Researcher: What is the target, and what are we starting from?

Modeller: The target is a SmpA/OmlA family protein from Bradyrhizobium erythrophlei, and the stretch modelled may be only one domain of it. Family members are typically small lipoproteins of the bacterial outer membrane. The binder is a 92-residue helical minibinder. Structures and outcomes alike are computed here; nothing comes from an assay.

Target sequence: MVLACVPGNARATCGVTRASYAALQMLMAYSDVVKTLGCEGEHIFDRKDDPSMVSYEYMWDGAAPRSSVSLVFGNGKLMSMSQYNLD
Starting binder: QSILDKIFSFKEKGIPDKKTAEELLKYIQEKAKKYAKRLLSEKGISKEERARRKRIIKNIKNRIESLKKLIKNNKGKEFADQAYNLLLLLSQ

In silico complex, binder last:
Amino acid sequence: MVLACVPGNARATCGVTRASYAALQMLMAYSDVVKTLGCEGEHIFDRKDDPSMVSYEYMWDGAAPRSSVSLVFGNGKLMSMSQYNLD
Amino acid sequence: QSILDKIFSFKEKGIPDKKTAEELLKYIQEKAKKYAKRLLSEKGISKEERARRKRIIKNIKNRIESLKKLIKNNKGKEFADQAYNLLLLLSQ
């Protein structure tokens, strides 16, 4: 097995669909989200607007042109879901 | 804070005035342009980090395209949620 096949390209070829986005459930762990979507997300920033809890936001490209998904995890659990232009 | 007040009113009332929503979108686009310039102008970042930042900028462009569609389709609540989250990102 070639380890180089796992990183990077999964994001480019993964393309989140409306169906895989719809399969997500609140409170899923990041690892479960990755299993559901089929690829790792790109960490884009830490949300610190609540000083009692630092949250992490990840993004995925969508399958449709100019589409994407952003997910926010608080305490390791999916707390917010946003999609942009999914078919 | 008048920007946030407008965003929250869209959540409750829809987009009663496309001109106001487009002005808010224009403000968001200007913030995004400044953010992208800041992200890409830093010297000494690795090729990998520069590529990562370009992917973030692409995501921001996608979010802006979504906001345009939400104005067209009069989706005030969705517009408010997406605009607020994008402004949070752009303010870091």

Researcher: What does the site on the target look like?

Modeller: It is a patch of strands flanked by loops. The strands supply E57, M59, W60, D61, S68 and S80 to Y84; the loops supply E42 to F45, R47, R66, S67 and N85. So it mixes acids, two arginines, several serines and some greasy or aromatic side chains. The starting binder covers it mainly with helix 3, where R52 and R55 pair with target E42, I56 sits against target I44, and R63 pairs with target E57. Helix 4 adds contacts to target F45, R47 and Y84.

Researcher: Take R55Y+Q82F, on binder helices 3 and 4. How does this double mutant change affinity for the target?

Modeller: It probably lowers it, so the starting design remains the incumbent. R55 forms a salt bridge with target E42, and Q82 lies against target Y84. The mutant's own pose is too uncertain to read new contacts from. Tyrosine has no positive charge to offer E42, which may contribute, but the two mutations are not separated.

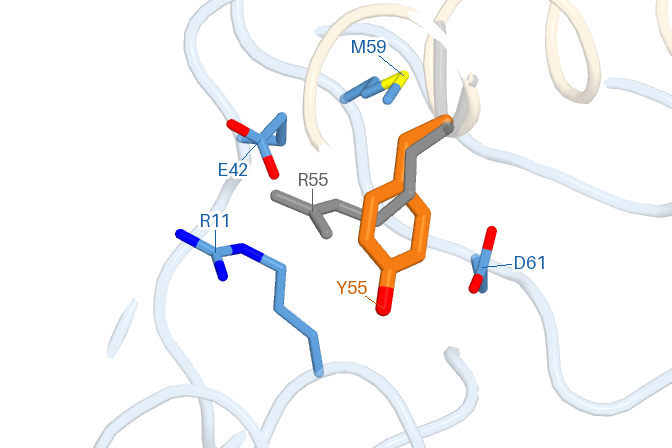
R55Y laid onto the earlier design's pose, with the old side chain in gray, the new one in orange and target residues R11, E42, M59 and D61 in blue. Throughout, dashed lines are the polar contacts of just the one model drawn; only those that persist from model to model count as bonds in the text.

Researcher: Next, E65D on helix 3. What's its effect on binding to the target?

Modeller: Neutral, by prediction, and the incumbent stays. E65 only grazes target N85, while D65 forms a salt bridge with target R66. Both side chains are acidic, but aspartate is shorter. Why the extra salt bridge brings no predicted gain is not something the contacts explain.

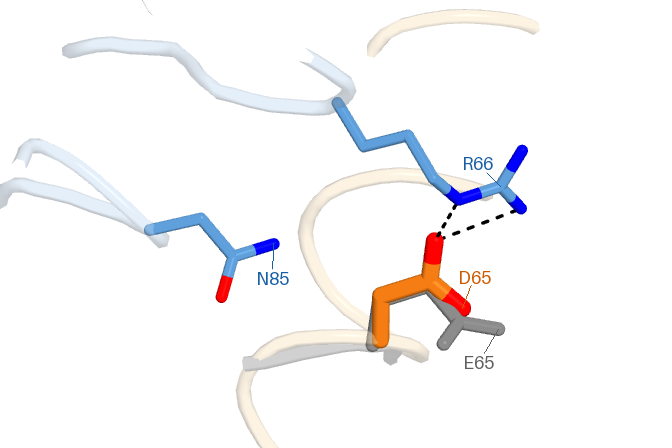
E65D, drawn with target residues R66 and N85.

Researcher: Is the K69Y variant, also on helix 3, worth synthesizing if my goal is tighter binding?

Modeller: Probably not; predicted binding looks unchanged, and the incumbent holds. K69 hydrogen-bonds to target N85, and Y69 keeps no lasting contact with the target. The likely reading is that this hydrogen bond contributes little in this pose.

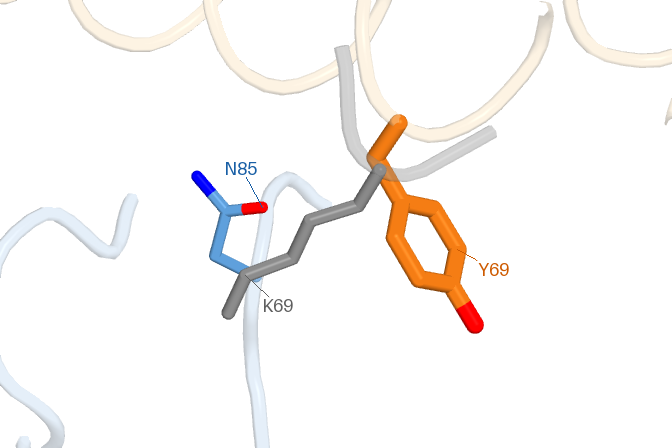
K69Y, drawn with target residue N85.

Researcher: Consider L88D+L89F, neighbours on helix 4. Is the interaction with the target likely to be reinforced?

Modeller: No, it is likely undermined, and the incumbent is kept. L88 sits at the edge of target F45, R47 and D49, and L89 packs against F45. The mutant gives no dependable pose. L88D swaps a greasy side chain for a charged one, a plausible cost beside F45, but L89F could equally be responsible.

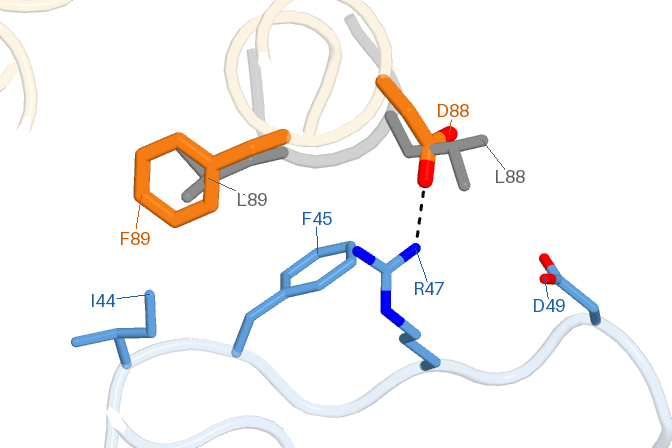
L88D and L89F, drawn with target residues I44, F45, R47 and D49.

Researcher: Up, down, or flat: binding after A21G+R63A, on helices 2 and 3?

Modeller: Up, by prediction, and this mutant becomes the incumbent. That is surprising at first, because R63 gives up a salt bridge with target E57 and a hydrogen bond to S70. A63 keeps only the packing on target Y84. G21, like A21, has no steady contact with the target.

The binder also shifts. N59 gains a hydrogen bond to target D61, packing on S68 and a backbone hydrogen bond to S68, while L89 leaves F45. The new N59 contacts may outweigh the lost ones, but the pair doesn't show which mutation matters.

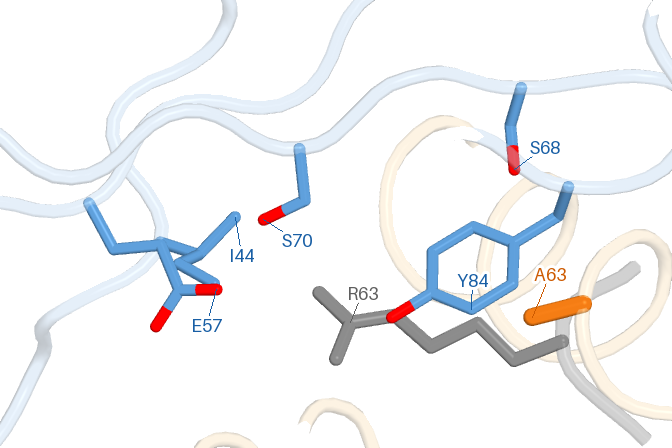
R63A, drawn with target residues I44, E57, S68, S70 and Y84.

Researcher: On that new incumbent, how does N62Q+N85Q, on helices 3 and 4, change affinity for the target?

Modeller: It probably lowers it, and by a lot; the incumbent stays. N62 packs on target R66 and S67, and its side chain hydrogen-bonds to the backbone of S67. N85 now packs on target S82 and hydrogen-bonds to it. Glutamine carries the same amide on a longer chain, so length may be the problem at one site or both. The mutant's pose is too unsure to say which.

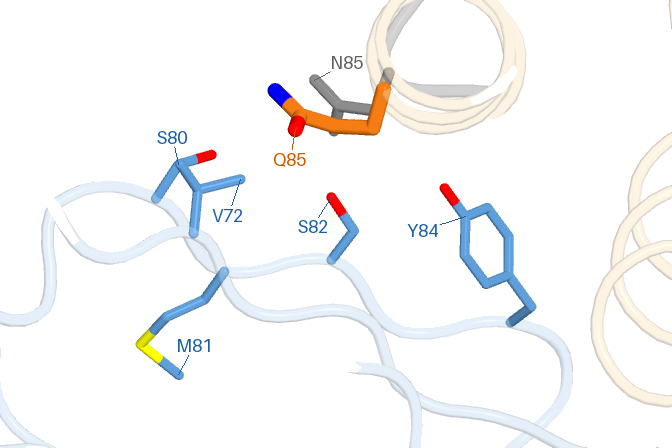
N85Q laid onto the earlier design's pose, drawn with target residues V72, S80, M81, S82 and Y84.

Researcher: E65D again, this time on the current incumbent. What's the effect on binding to the target?

Modeller: Positive, by prediction, so the mutation is carried forward. E65 merely brushes target R66 here. D65 packs on R66, forms a salt bridge with it and hydrogen-bonds to target N85, while K69 lets go of N85. Aspartate's negative charge suits R66. The same mutation is neutral in the starting design, where D65 lacks the N85 bond, so its value seems to depend on the pose around it.

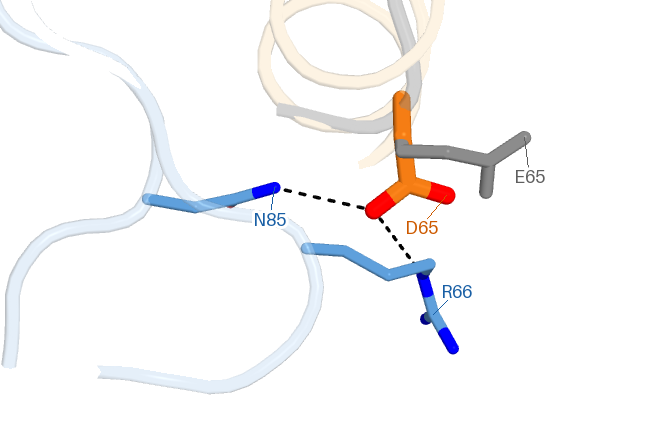
E65D in the newer incumbent, drawn with target residues R66 and N85.

Researcher: Is the Q92I variant, at the binder's C-terminal end, worth synthesizing if my goal is tighter binding?

Modeller: Probably not; predicted binding looks unchanged, and the incumbent stands. Q92 hydrogen-bonds to target E57. I92, whose side chain cannot hydrogen-bond, just skims target D46. That bond at the chain end seems to be worth little.

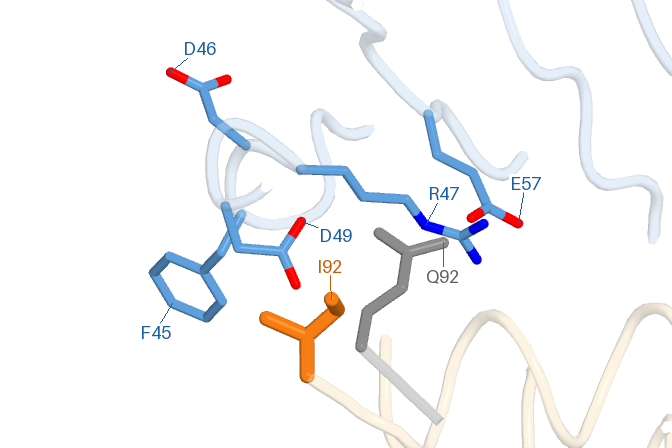
Q92I, drawn with target residues F45, D46, R47, D49 and E57.

Researcher: Is the interaction with the target likely to be reinforced by N62D?

Modeller: No, it is likely undermined, and badly, so N62 stays. In the incumbent N62 packs on target R66 and S67, and hydrogen-bonds to the S67 backbone and to S68. Aspartate is almost the same size but swaps the neutral amide for a negative charge. The amide therefore seems to matter here, and having R66 close by is not enough to rescue the acid. No trustworthy pose shows what D62 does instead.

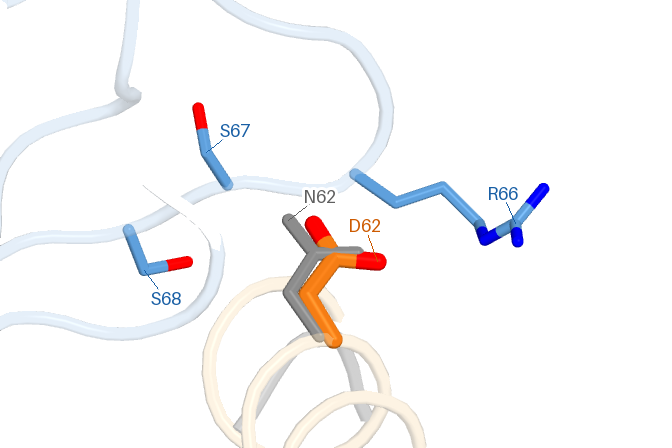
N62D laid onto the earlier design's pose, drawn with target residues R66, S67 and S68.

Researcher: Up, down, or flat: binding after K58D+K69Q, both on helix 3?

Modeller: Down, and steeply, by prediction; the incumbent is unchanged. K58 forms a salt bridge with target D61, so K58D sets acid against acid, a likely source of repulsion. K69 lies near target R66, like charge beside like, and K69Q removes that tension. On charge alone K58D is the likelier culprit, but the mutations come together and the pose is unreliable.

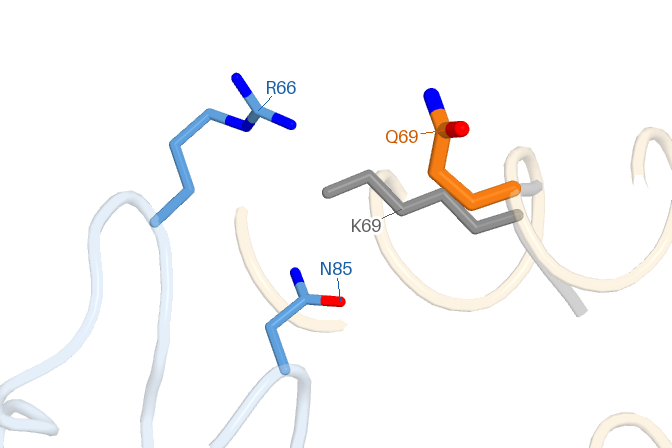
K69Q, drawn with target residues R66 and N85.

Researcher: How does A63L+L89I, on helices 3 and 4, change affinity for the target?

Modeller: It probably lowers it sharply, and the incumbent stays. A63 packs on target Y84; L89 packs on target E57 and M59. A63L adds bulk against Y84, while L89I keeps the size and changes the shape. Either could disturb the fit, and with no settled pose the blame can't be assigned.

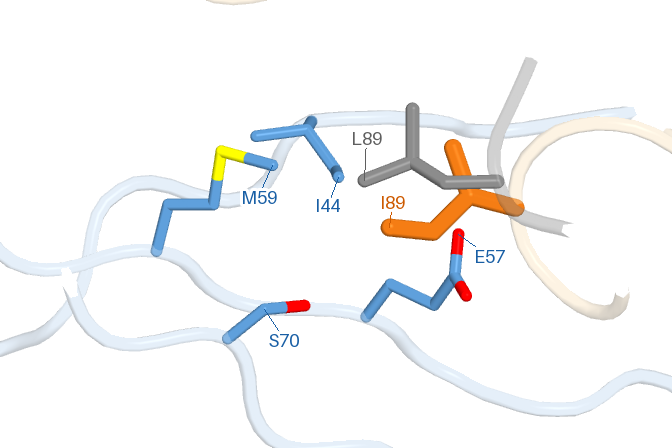
L89I, drawn with target residues I44, E57, M59 and S70.

Researcher: And S66N+K77E, again on helices 3 and 4: what's the effect on binding to the target?

Modeller: Negative, strongly so by prediction, and the incumbent remains. S66 is a small side chain packed on target Y84, and asparagine is larger. K77 has no steady contact with the target, so K77E reverses a charge away from the interface. Crowding at Y84 is a possible reason, but K77E isn't ruled out, and the mutant's pose is not reliable enough to help.

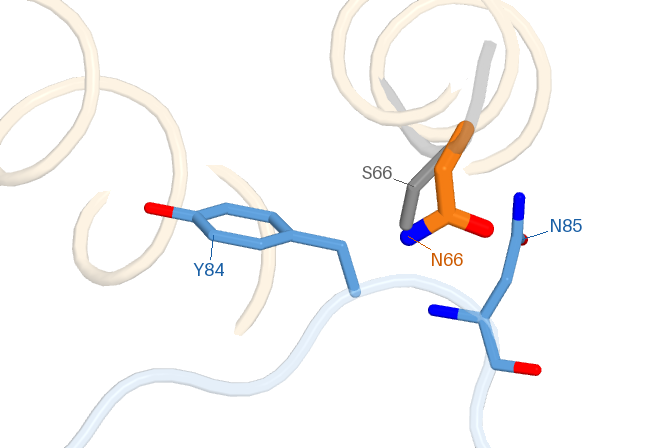
S66N laid onto the earlier design's pose, drawn with target residues Y84 and N85.

Researcher: Is the N59Y+A63L variant, one turn apart on helix 3, worth synthesizing if my goal is tighter binding?

Modeller: No, it probably binds much worse, and the incumbent is kept. N59 packs on target M59 and S68, hydrogen-bonds to D61 and S68, and adds a backbone hydrogen bond to S68. A63 packs on target Y84. Both replacements are bulkier, so crowding is a fair suspicion, though the pose can't confirm it. A63L has now failed in two pairs, never alone.

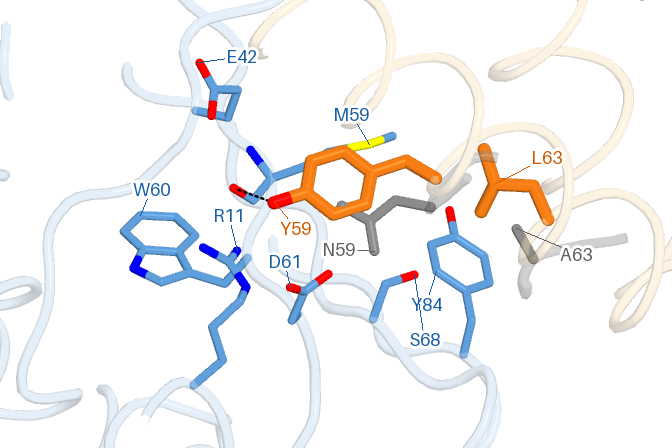
N59Y and A63L, drawn with target residues R11, E42, M59, W60, D61, S68 and Y84.

Researcher: Is the interaction with the target likely to be reinforced by N62T?

Modeller: No, it is likely undermined by a wide margin, and the incumbent stays. N62 still holds target R66, S67 and S68 as before. Threonine can hydrogen-bond too, but it has a hydroxyl in place of the amide. Since aspartate also fails alone here, the site seems to need asparagine's amide in particular. The new pose is again too uncertain to read.

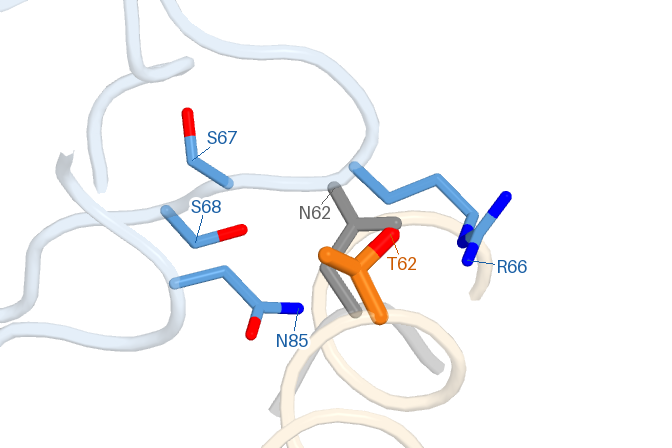
N62T laid onto the earlier design's pose, drawn with target residues R66, S67, S68 and N85.

Researcher: Up, down, or flat: binding after L89Y, on helix 4?

Modeller: Down, a large predicted loss, so L89 stays. L89 packs on target E57 and M59. Tyrosine is bigger and aromatic, and probably doesn't fit the space leucine fills, though no dependable pose shows where it goes. This mutation is on its own, so the loss belongs to it.

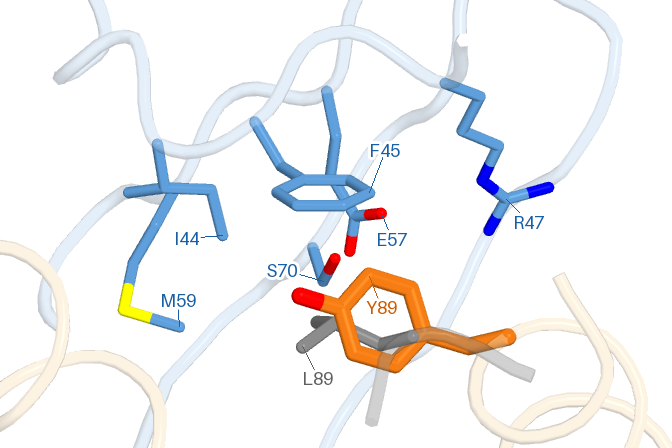
L89Y, drawn with target residues I44, F45, R47, E57, M59 and S70.

Researcher: How does N59H, on helix 3, change affinity for the target?

Modeller: It probably raises it, and the mutant becomes the incumbent. H59 keeps its packing on target M59 and S68 and extends it to W60 and D61. It still hydrogen-bonds to S68, but gives up N59's bond to D61 and the backbone bond to S68. L89 also loses M59. Histidine's flat aromatic ring probably suits this surface, with the broader packing making up for the lost bonds.

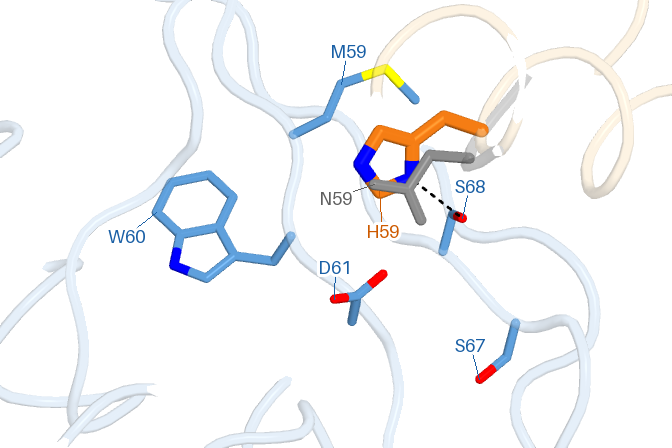
N59H, drawn with target residues M59, W60, D61, S67 and S68.

Researcher: With H59 in place, what's the effect of I56E+Q92F on binding to the target?

Modeller: Negative, by prediction, and the incumbent stays. E56 still packs on target I44, but a charged side chain is a poor match for a greasy one. Q92 packs on target F45, whereas F92 barely reaches R47. Elsewhere R55 gains packing on E42, while R52 loses the H43 backbone, N62 the S67 backbone and L89 its contact with E57. The losses fit a weaker interface, but not a verdict on either mutation alone.

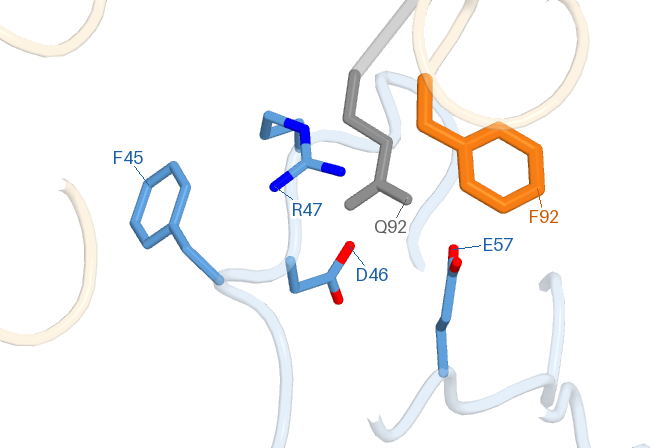
Q92F, drawn with target residues F45, D46, R47 and E57.

Researcher: So which design comes out best overall?

Modeller: The N59H mutant, which combines A21G, R63A, E65D and N59H. It is predicted to bind far better than the starting design, with a confidently modelled interface.

Final binder: QSILDKIFSFKEKGIPDKKTGEELLKYIQEKAKKYAKRLLSEKGISKEERARRKRIIKHIKNAIDSLKKLIKNNKGKEFADQAYNLLLLLSQ

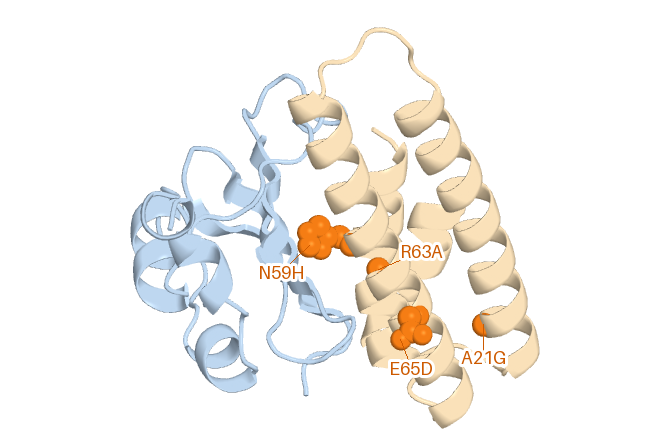
The whole final complex, with the target in pale blue, the binder in pale orange and the side chains that differ from the start as orange spheres.

Researcher: What does this target want from a binder?

Modeller: The predictions favor a helix 3 that matches the site's charges and stays slim where it meets Y84. Basic side chains suit the target's acids: R52 and R55 at E42, K58 at D61. An acid suits target R66, and D65 fills that role once the pose lets it reach N85 as well. I56 gives target I44 a greasy partner.

Position 62 is the strictest. Asparagine holds target R66, S67 and S68, and both aspartate and threonine fail there alone. At 59, histidine is favored for its spread over M59, W60, D61 and S68; tyrosine fails only alongside A63L, so it isn't excluded by itself.

Against target Y84, small side chains at 63 and 66 look safest, though the larger ones were only tried in pairs. On helix 4, keep L89, since tyrosine alone is costly, and keep N85 on target S82, with the caveat that N85Q was only tried with N62Q. Position 92 looks forgiving, as isoleucine changes little.

What to avoid is acid facing acid, extra bulk near Y84, and any substitute for N62. Nor should contacts simply be counted: the mutant that drops R63's salt bridge is predicted to be better, and E65D pays off only after the binder shifts. Whether any of these designs really binds is still unknown.